Scientist: The target is a DUF7674 domain-containing protein from Sphingobacteriaceae.

Target sequence: MNKINQDEIPDIISAEIPEIKREISELSRENLAGALQVVVSYIRDRITVHEIAKVIYSISLVGWIYNCGNERVKDLIENLFVRSFNGMRKLCSQYEWGLIEKRIPIKLLTVYTKQQY

Starting minibinder: LLSLFLNDDLDDDDVEKLIKKFEKMDLDDIDAFIIFVILFDYAMDNPDISKEILDKIIKAFEKAVEKLKDSGGAFRAMIKRSLEMLREKKKQ

Co-folded model of the target and the binder:
């Protein structure tokens, strides 16, 4: 009972980020990779309009999903969501990235750091 | 908010301050969600967490679920799922 399956995650994302609910609803429930890409696109859009609090909120949500998710969920977050951090960083000023980075959940930040060799 | 967020090593004193802040916060505040994630992560990733601190986190989350009973939102559901995991950890 303790792990979240990939088919639960679209509803969680839609409820916590209602702005992308329609886009998420168009995906099959098994398409976690697609749902994560929608979240990445949302975050990029928020960065371009400087809504940094919404960026931090969205990353924290994915961090919670990572902690609660099964190994399949964790693998997808590591290989899709965390790998997108460099693209997010490039859209930020140094000041903006500093604000975001301080609030990245430690588990995701650890994965990110390992990916940067 | 405390500048000791996420990327610093948290000790039990830091966590107690965050628990007290979380209990007082408006749960619509973005920082409430962030602190929720911090507390949950601390409890789940710390094999040496004291039963006292774990109990305090559980109680803070139970209060939050009650405060959110009329909203029915995903935040409430996330806290409830987190409570299931924390209660299971406490049994160990």

All structures and mutation effects here are computed predictions, not measurements.

Should A74R be avoided?

Colleague: Not necessarily; it's predicted to be neutral. In binder helix 4, alanine touches target A15 and E16. Arginine also reaches target I12, but forms no salt bridge with E16. The starting design remains the baseline.

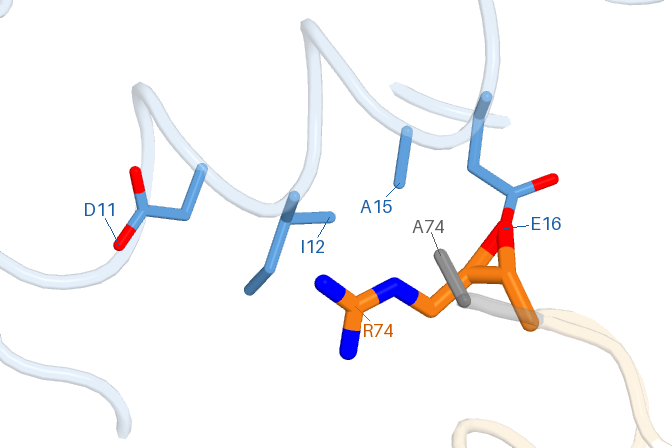
A74R beside target I12, A15 and E16, with the old side chain gray, the new one orange and target residues blue. In every panel, a dashed line is a polar contact in that particular model; the text counts only contacts that most of the models share.

Scientist: Is binding preserved in the M78E variant?

Colleague: No, it's predicted to fall sharply, with no reliable docking. This helix 4 methionine lies against target E16, L61 and W64. Glutamate probably brings an unwelcome charge to a greasy patch beside another acid.

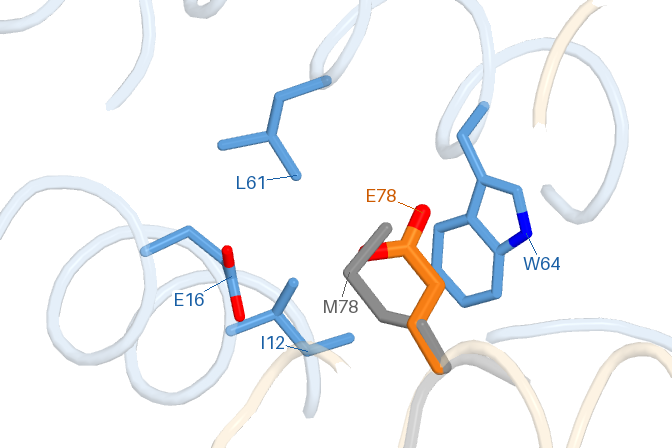
M78E, overlaid on the earlier design's pose, with target I12, E16, L61 and W64.

Scientist: With F33Y/F40L, would the binder hold on more firmly?

Colleague: No, far less firmly in the prediction, and its placement becomes uncertain. In helix 2, F33 meets target Y57, S60 and L61, while F40 meets target W64 and C68. The added hydroxyl, the lost ring or both could be responsible.

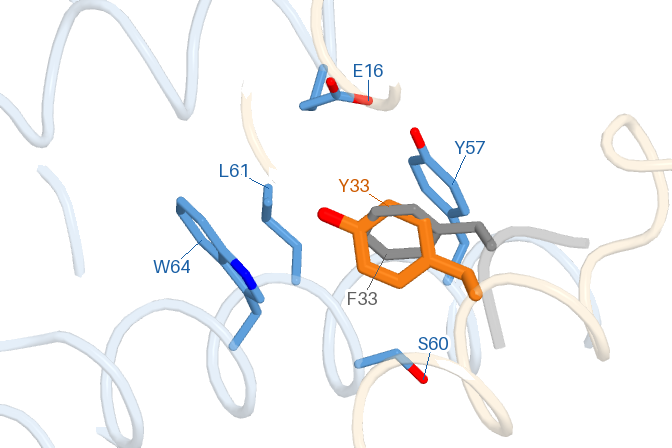
F33Y near target Y57, S60, L61 and W64.

Scientist: Is binding enhanced by F36M?

Colleague: No, predicted binding is essentially unaltered. Methionine takes over this helix 2 contact with target W64, which binder V37 now also touches. A ring seems optional here, and the baseline stands.

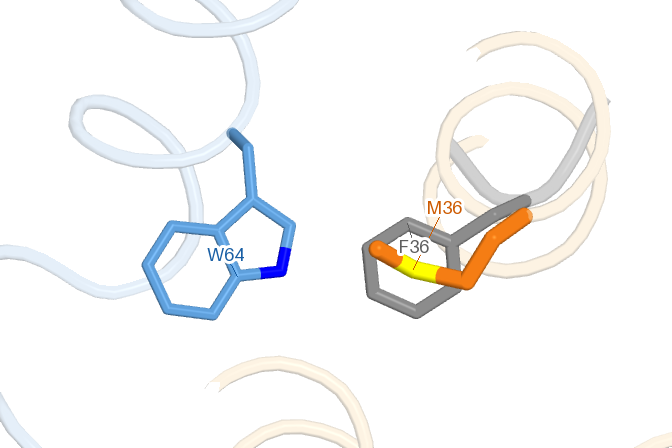
F36M beside target W64.

Scientist: Is M78A harmful or helpful to the complex?

Colleague: Harmful, by the prediction, and no dependable arrangement emerges. Alanine is too short to replace methionine against target E16, L61 and W64, suggesting that filling this space matters as well as avoiding charge.

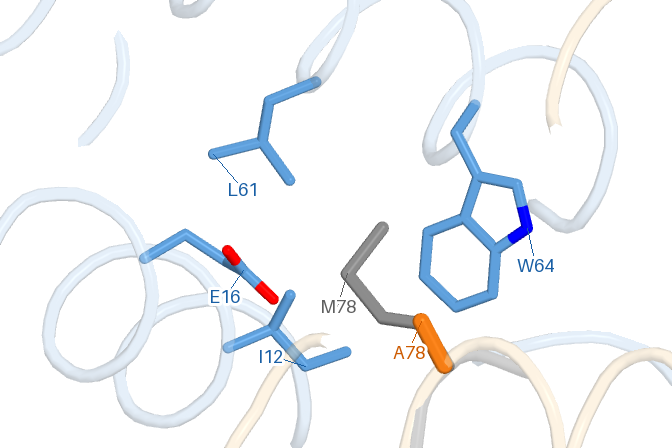
M78A with target I12, E16, L61 and W64.

Scientist: Should A74S be considered a downgrade from the baseline?

Colleague: No, it's a predicted upgrade and becomes the baseline. Serine gives up alanine's contact with target A15 but hydrogen-bonds to target E16. A small hydroxyl plausibly suits that carboxylate better than a methyl does.

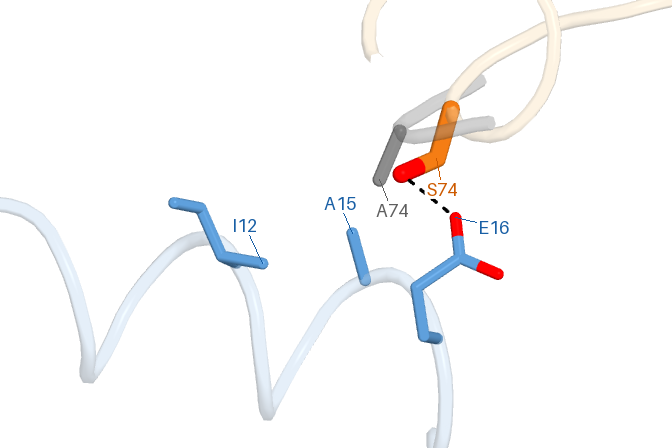
A74S near target I12, A15 and E16.

Scientist: Should F33V/F40L be avoided?

Colleague: Yes, predicted binding drops steeply, and the binder finds no convincing position. It loses the rings that lie against target Y57, S60 and L61, and against W64, N67 and C68. Both double variants at these positions share F40L, so position 33's own part remains unclear.

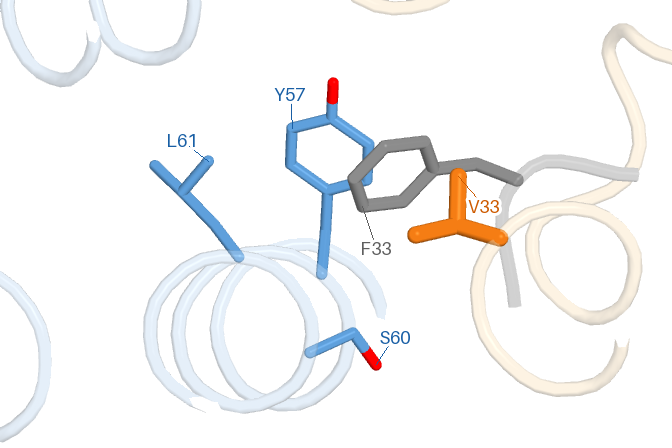
F33V with target Y57, S60 and L61.

Scientist: Is binding preserved with F75L/M78W?

Colleague: No, it's expected to be greatly reduced, with the docking unresolved. F75, in helix 4, hydrogen-bonds to target E16 through its backbone, which leucine could also do. Tryptophan may crowd methionine's place by target L61 and W64, but the mutations aren't separated.

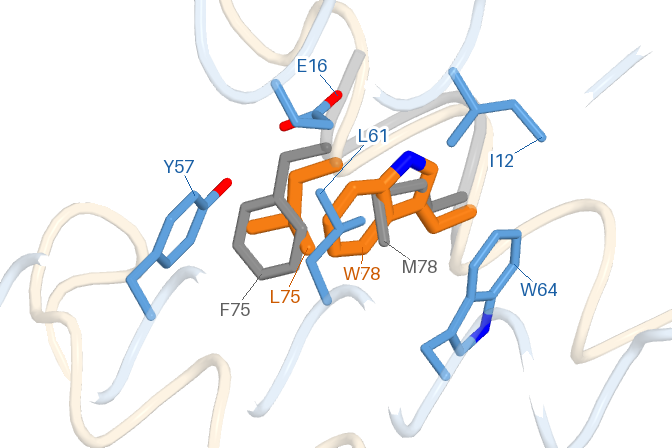
F75L/M78W with target I12, E16, Y57, L61 and W64.

Scientist: Would R81F make the binder hold on more firmly?

Colleague: Yes, more firmly in the prediction, making this the baseline. The helix 4 arginine has a salt bridge to target E8, a hydrogen bond to K3's backbone, and contacts with I4 and W64. Phenylalanine gives up the polar bonds and nestles among target N2, K3, I4, W64 and C68. Broader packing apparently outweighs the charge pair.

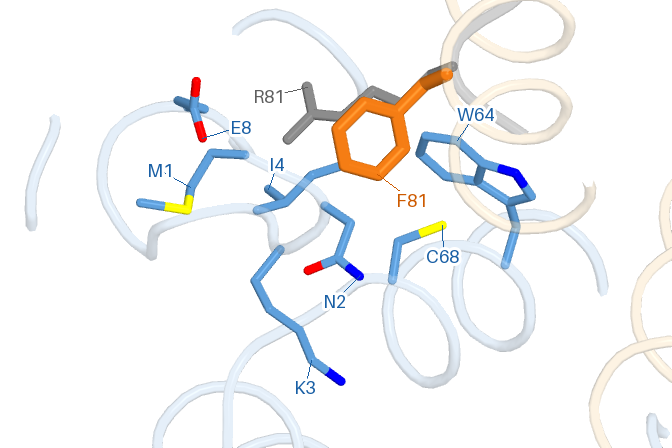
R81F among target N2, K3, I4, E8, W64 and C68.

Scientist: Is binding enhanced by F75N?

Colleague: No, predicted binding is diminished. Asparagine keeps the same backbone hydrogen bond to target E16, so the contacts don't explain the loss.

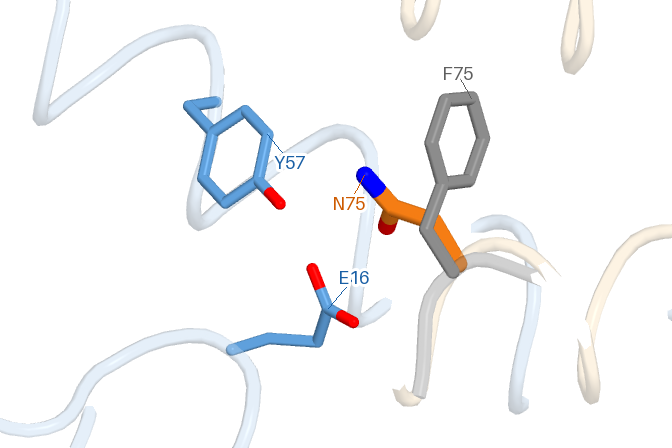
F75N near target E16 and Y57.

Scientist: Is F40M harmful or helpful?

Colleague: Very harmful, as modelled. Phenylalanine covers target W64, N67 and C68, whereas methionine makes no lasting contact with the target. With position 40 changed alone, hydrophobicity looks insufficient; the flat, rigid ring probably matters.

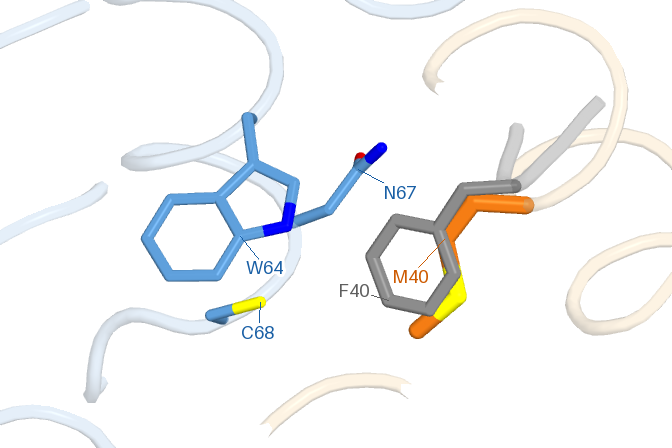
F40M with target W64, N67 and C68.

Scientist: Is L1F a downgrade?

Colleague: No, it's essentially a lateral move in the prediction. Leucine, at the tip of the binder's opening loop, has no stable target contact. Phenylalanine reaches target I56 and R103, but touches from a loose end may be worth little. The baseline keeps leucine.

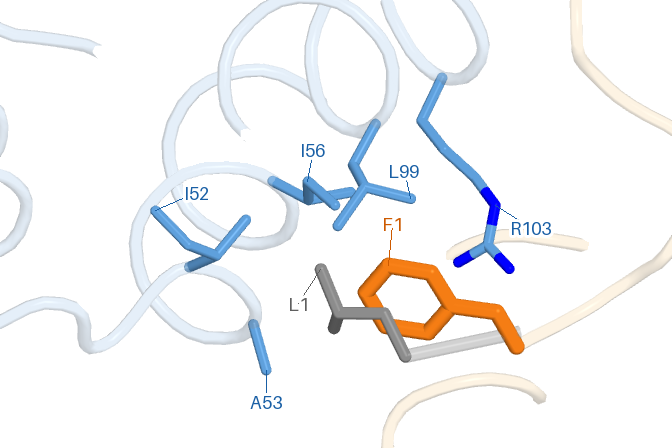
L1F near target I56 and R103.

Scientist: Should L6D/D45N be avoided?

Colleague: No, the pair boosts predicted binding and joins the baseline. In the opening loop, L6 only grazes target K102, and aspartate makes no persistent contact. In helix 2, N45 trades a salt bridge with target K107 for a hydrogen bond to target N67, while still resting against K107. Binder F75's backbone bond to target E16 disappears. The new amide pairing may help, though neither mutation can be credited alone.

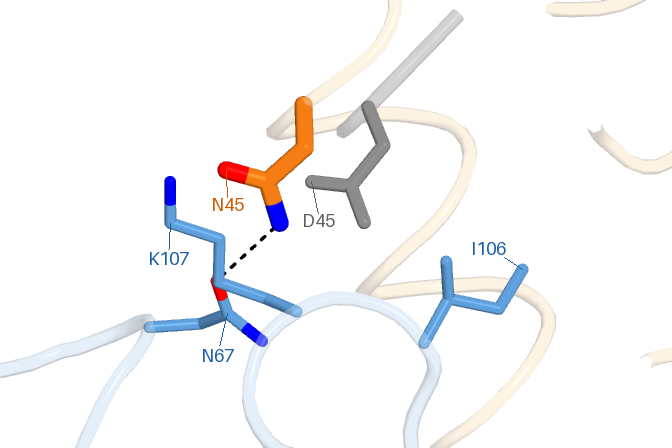
D45N with target N67, I106 and K107.

Scientist: Is binding preserved in the D41Q variant?

Colleague: No, it's predicted to be much reduced. This helix 2 aspartate hydrogen-bonds to target N67 and the backbone of K107, and touches I106. Glutamine only rests on target P105, and binder F40 also loses its contact with N67. The short carboxylate seems to fit a polar network that a longer amide cannot.

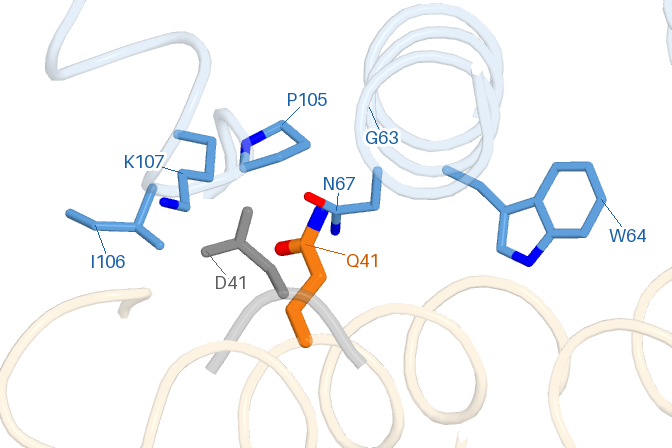
D41Q near target N67, P105, I106 and K107.

Scientist: With L1W/F75K, would the binder grip more firmly?

Colleague: Yes, it's expected to, and both mutations enter the baseline. Position 1 just brushes target R103 either way. Where F75 hardly reaches target E16, lysine forms a salt bridge with it, and also hydrogen-bonds to and lies against target Y57. That makes lysine the likelier contributor, although it isn't tested alone.

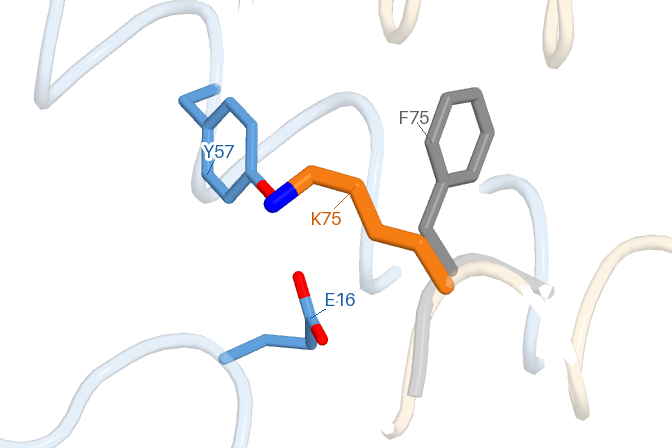
F75K with target E16 and Y57.

Scientist: Is binding enhanced by E84Q?

Colleague: No, it's essentially unchanged in the prediction. Either side chain at this helix 4 position only skims target N2, so the charge seems unimportant. The baseline keeps glutamate.

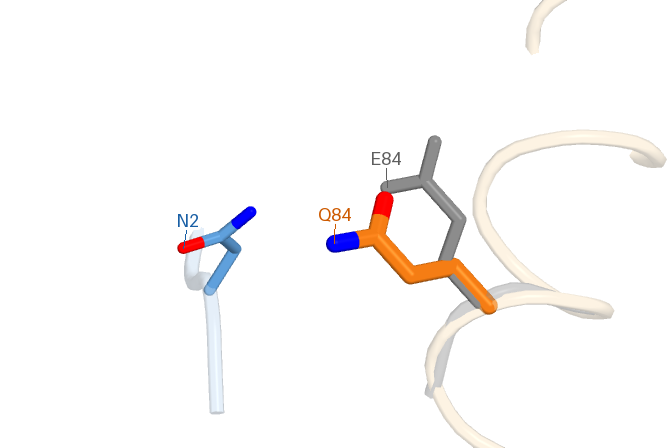
E84Q near target N2.

Scientist: Is I30M/S74D harmful or helpful?

Colleague: Neither; it's predicted to be roughly neutral. In helix 2, M30 keeps isoleucine's contact with target Y57 and adds A53. D74 touches target A15 but replaces serine's hydrogen bond with a like charge near E16, and binder M78 loses contact with target L61. A gain may offset a loss, or both effects may be small. Neither mutation is kept.

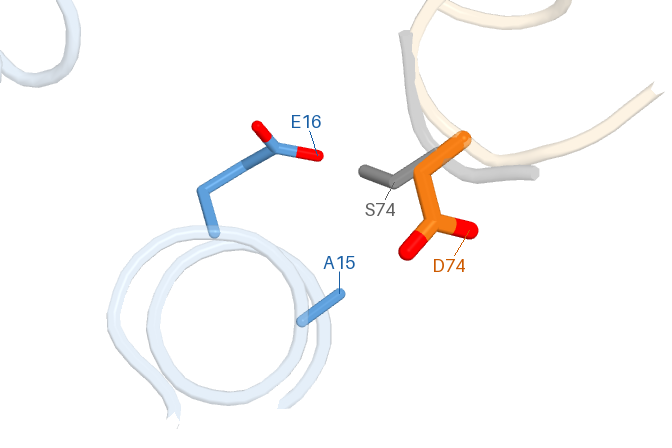
S74D beside target A15 and E16.

Scientist: Should F36I/V37I be considered a downgrade?

Colleague: Yes, a large predicted downgrade. In helix 2, I36 loses phenylalanine's contact with target W64, while I37 keeps valine's contacts with target S60 and W64 but loses P105. Binder F33 also lets go of target S60 and L61, and binder L10 of target I106. Branching at 36 or extra bulk at 37 may disturb how the helix sits.

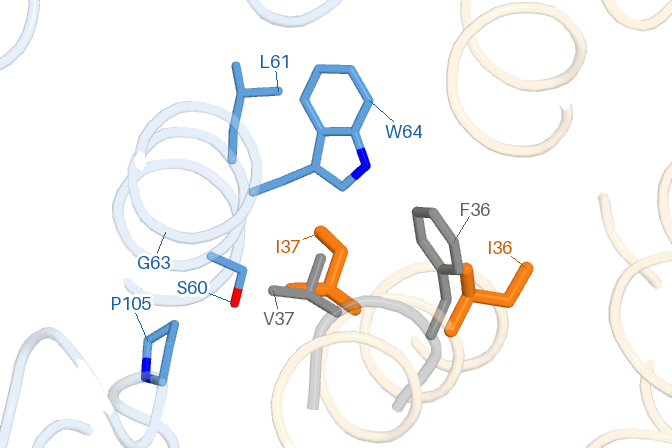
F36I/V37I with target S60, L61, G63, W64 and P105.

Scientist: Which design comes out best overall?

Colleague: The one carrying L1W/L6D/D45N/A74S/F75K/R81F. Its predicted binding is far better than the starting design's, and its interface is modelled with confidence.

Final sequence: WLSLFDNDDLDDDDVEKLIKKFEKMDLDDIDAFIIFVILFDYAMNNPDISKEILDKIIKAFEKAVEKLKDSGGSKRAMIKFSLEMLREKKKQ

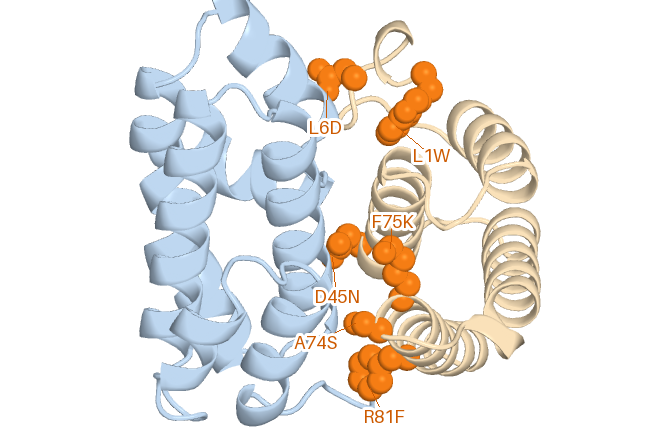
The final complex, with the target pale blue, the binder pale orange and side chains that differ from the start as orange spheres.

Scientist: What does this target want from a binder?

Colleague: The predictions favor nonpolar packing from helices 2 and 4 around target Y57, L61, W64 and C68. That means phenylalanine at binder positions 40 and 81 and methionine at 78, with phenylalanine or methionine at 36. F33 and V37 are sensible to keep, though neither is changed alone.

Around that core, they favor well-matched polar groups: aspartate at 41 for target N67 and the nearby backbone, and serine at 74 for target E16. Asparagine at 45, facing target N67, and lysine at 75, facing target E16 and Y57, also look useful, with support only from paired mutations. Positions 1 and 84 seem tolerant.

They argue against shrinking M78 or making it acidic, removing the ring at 40, putting glutamine at 41 or asparagine at 75, and placing isoleucine at both 36 and 37. A salt bridge need not be preserved, since the variants that give one up at 45 or 81 are both predicted to bind better.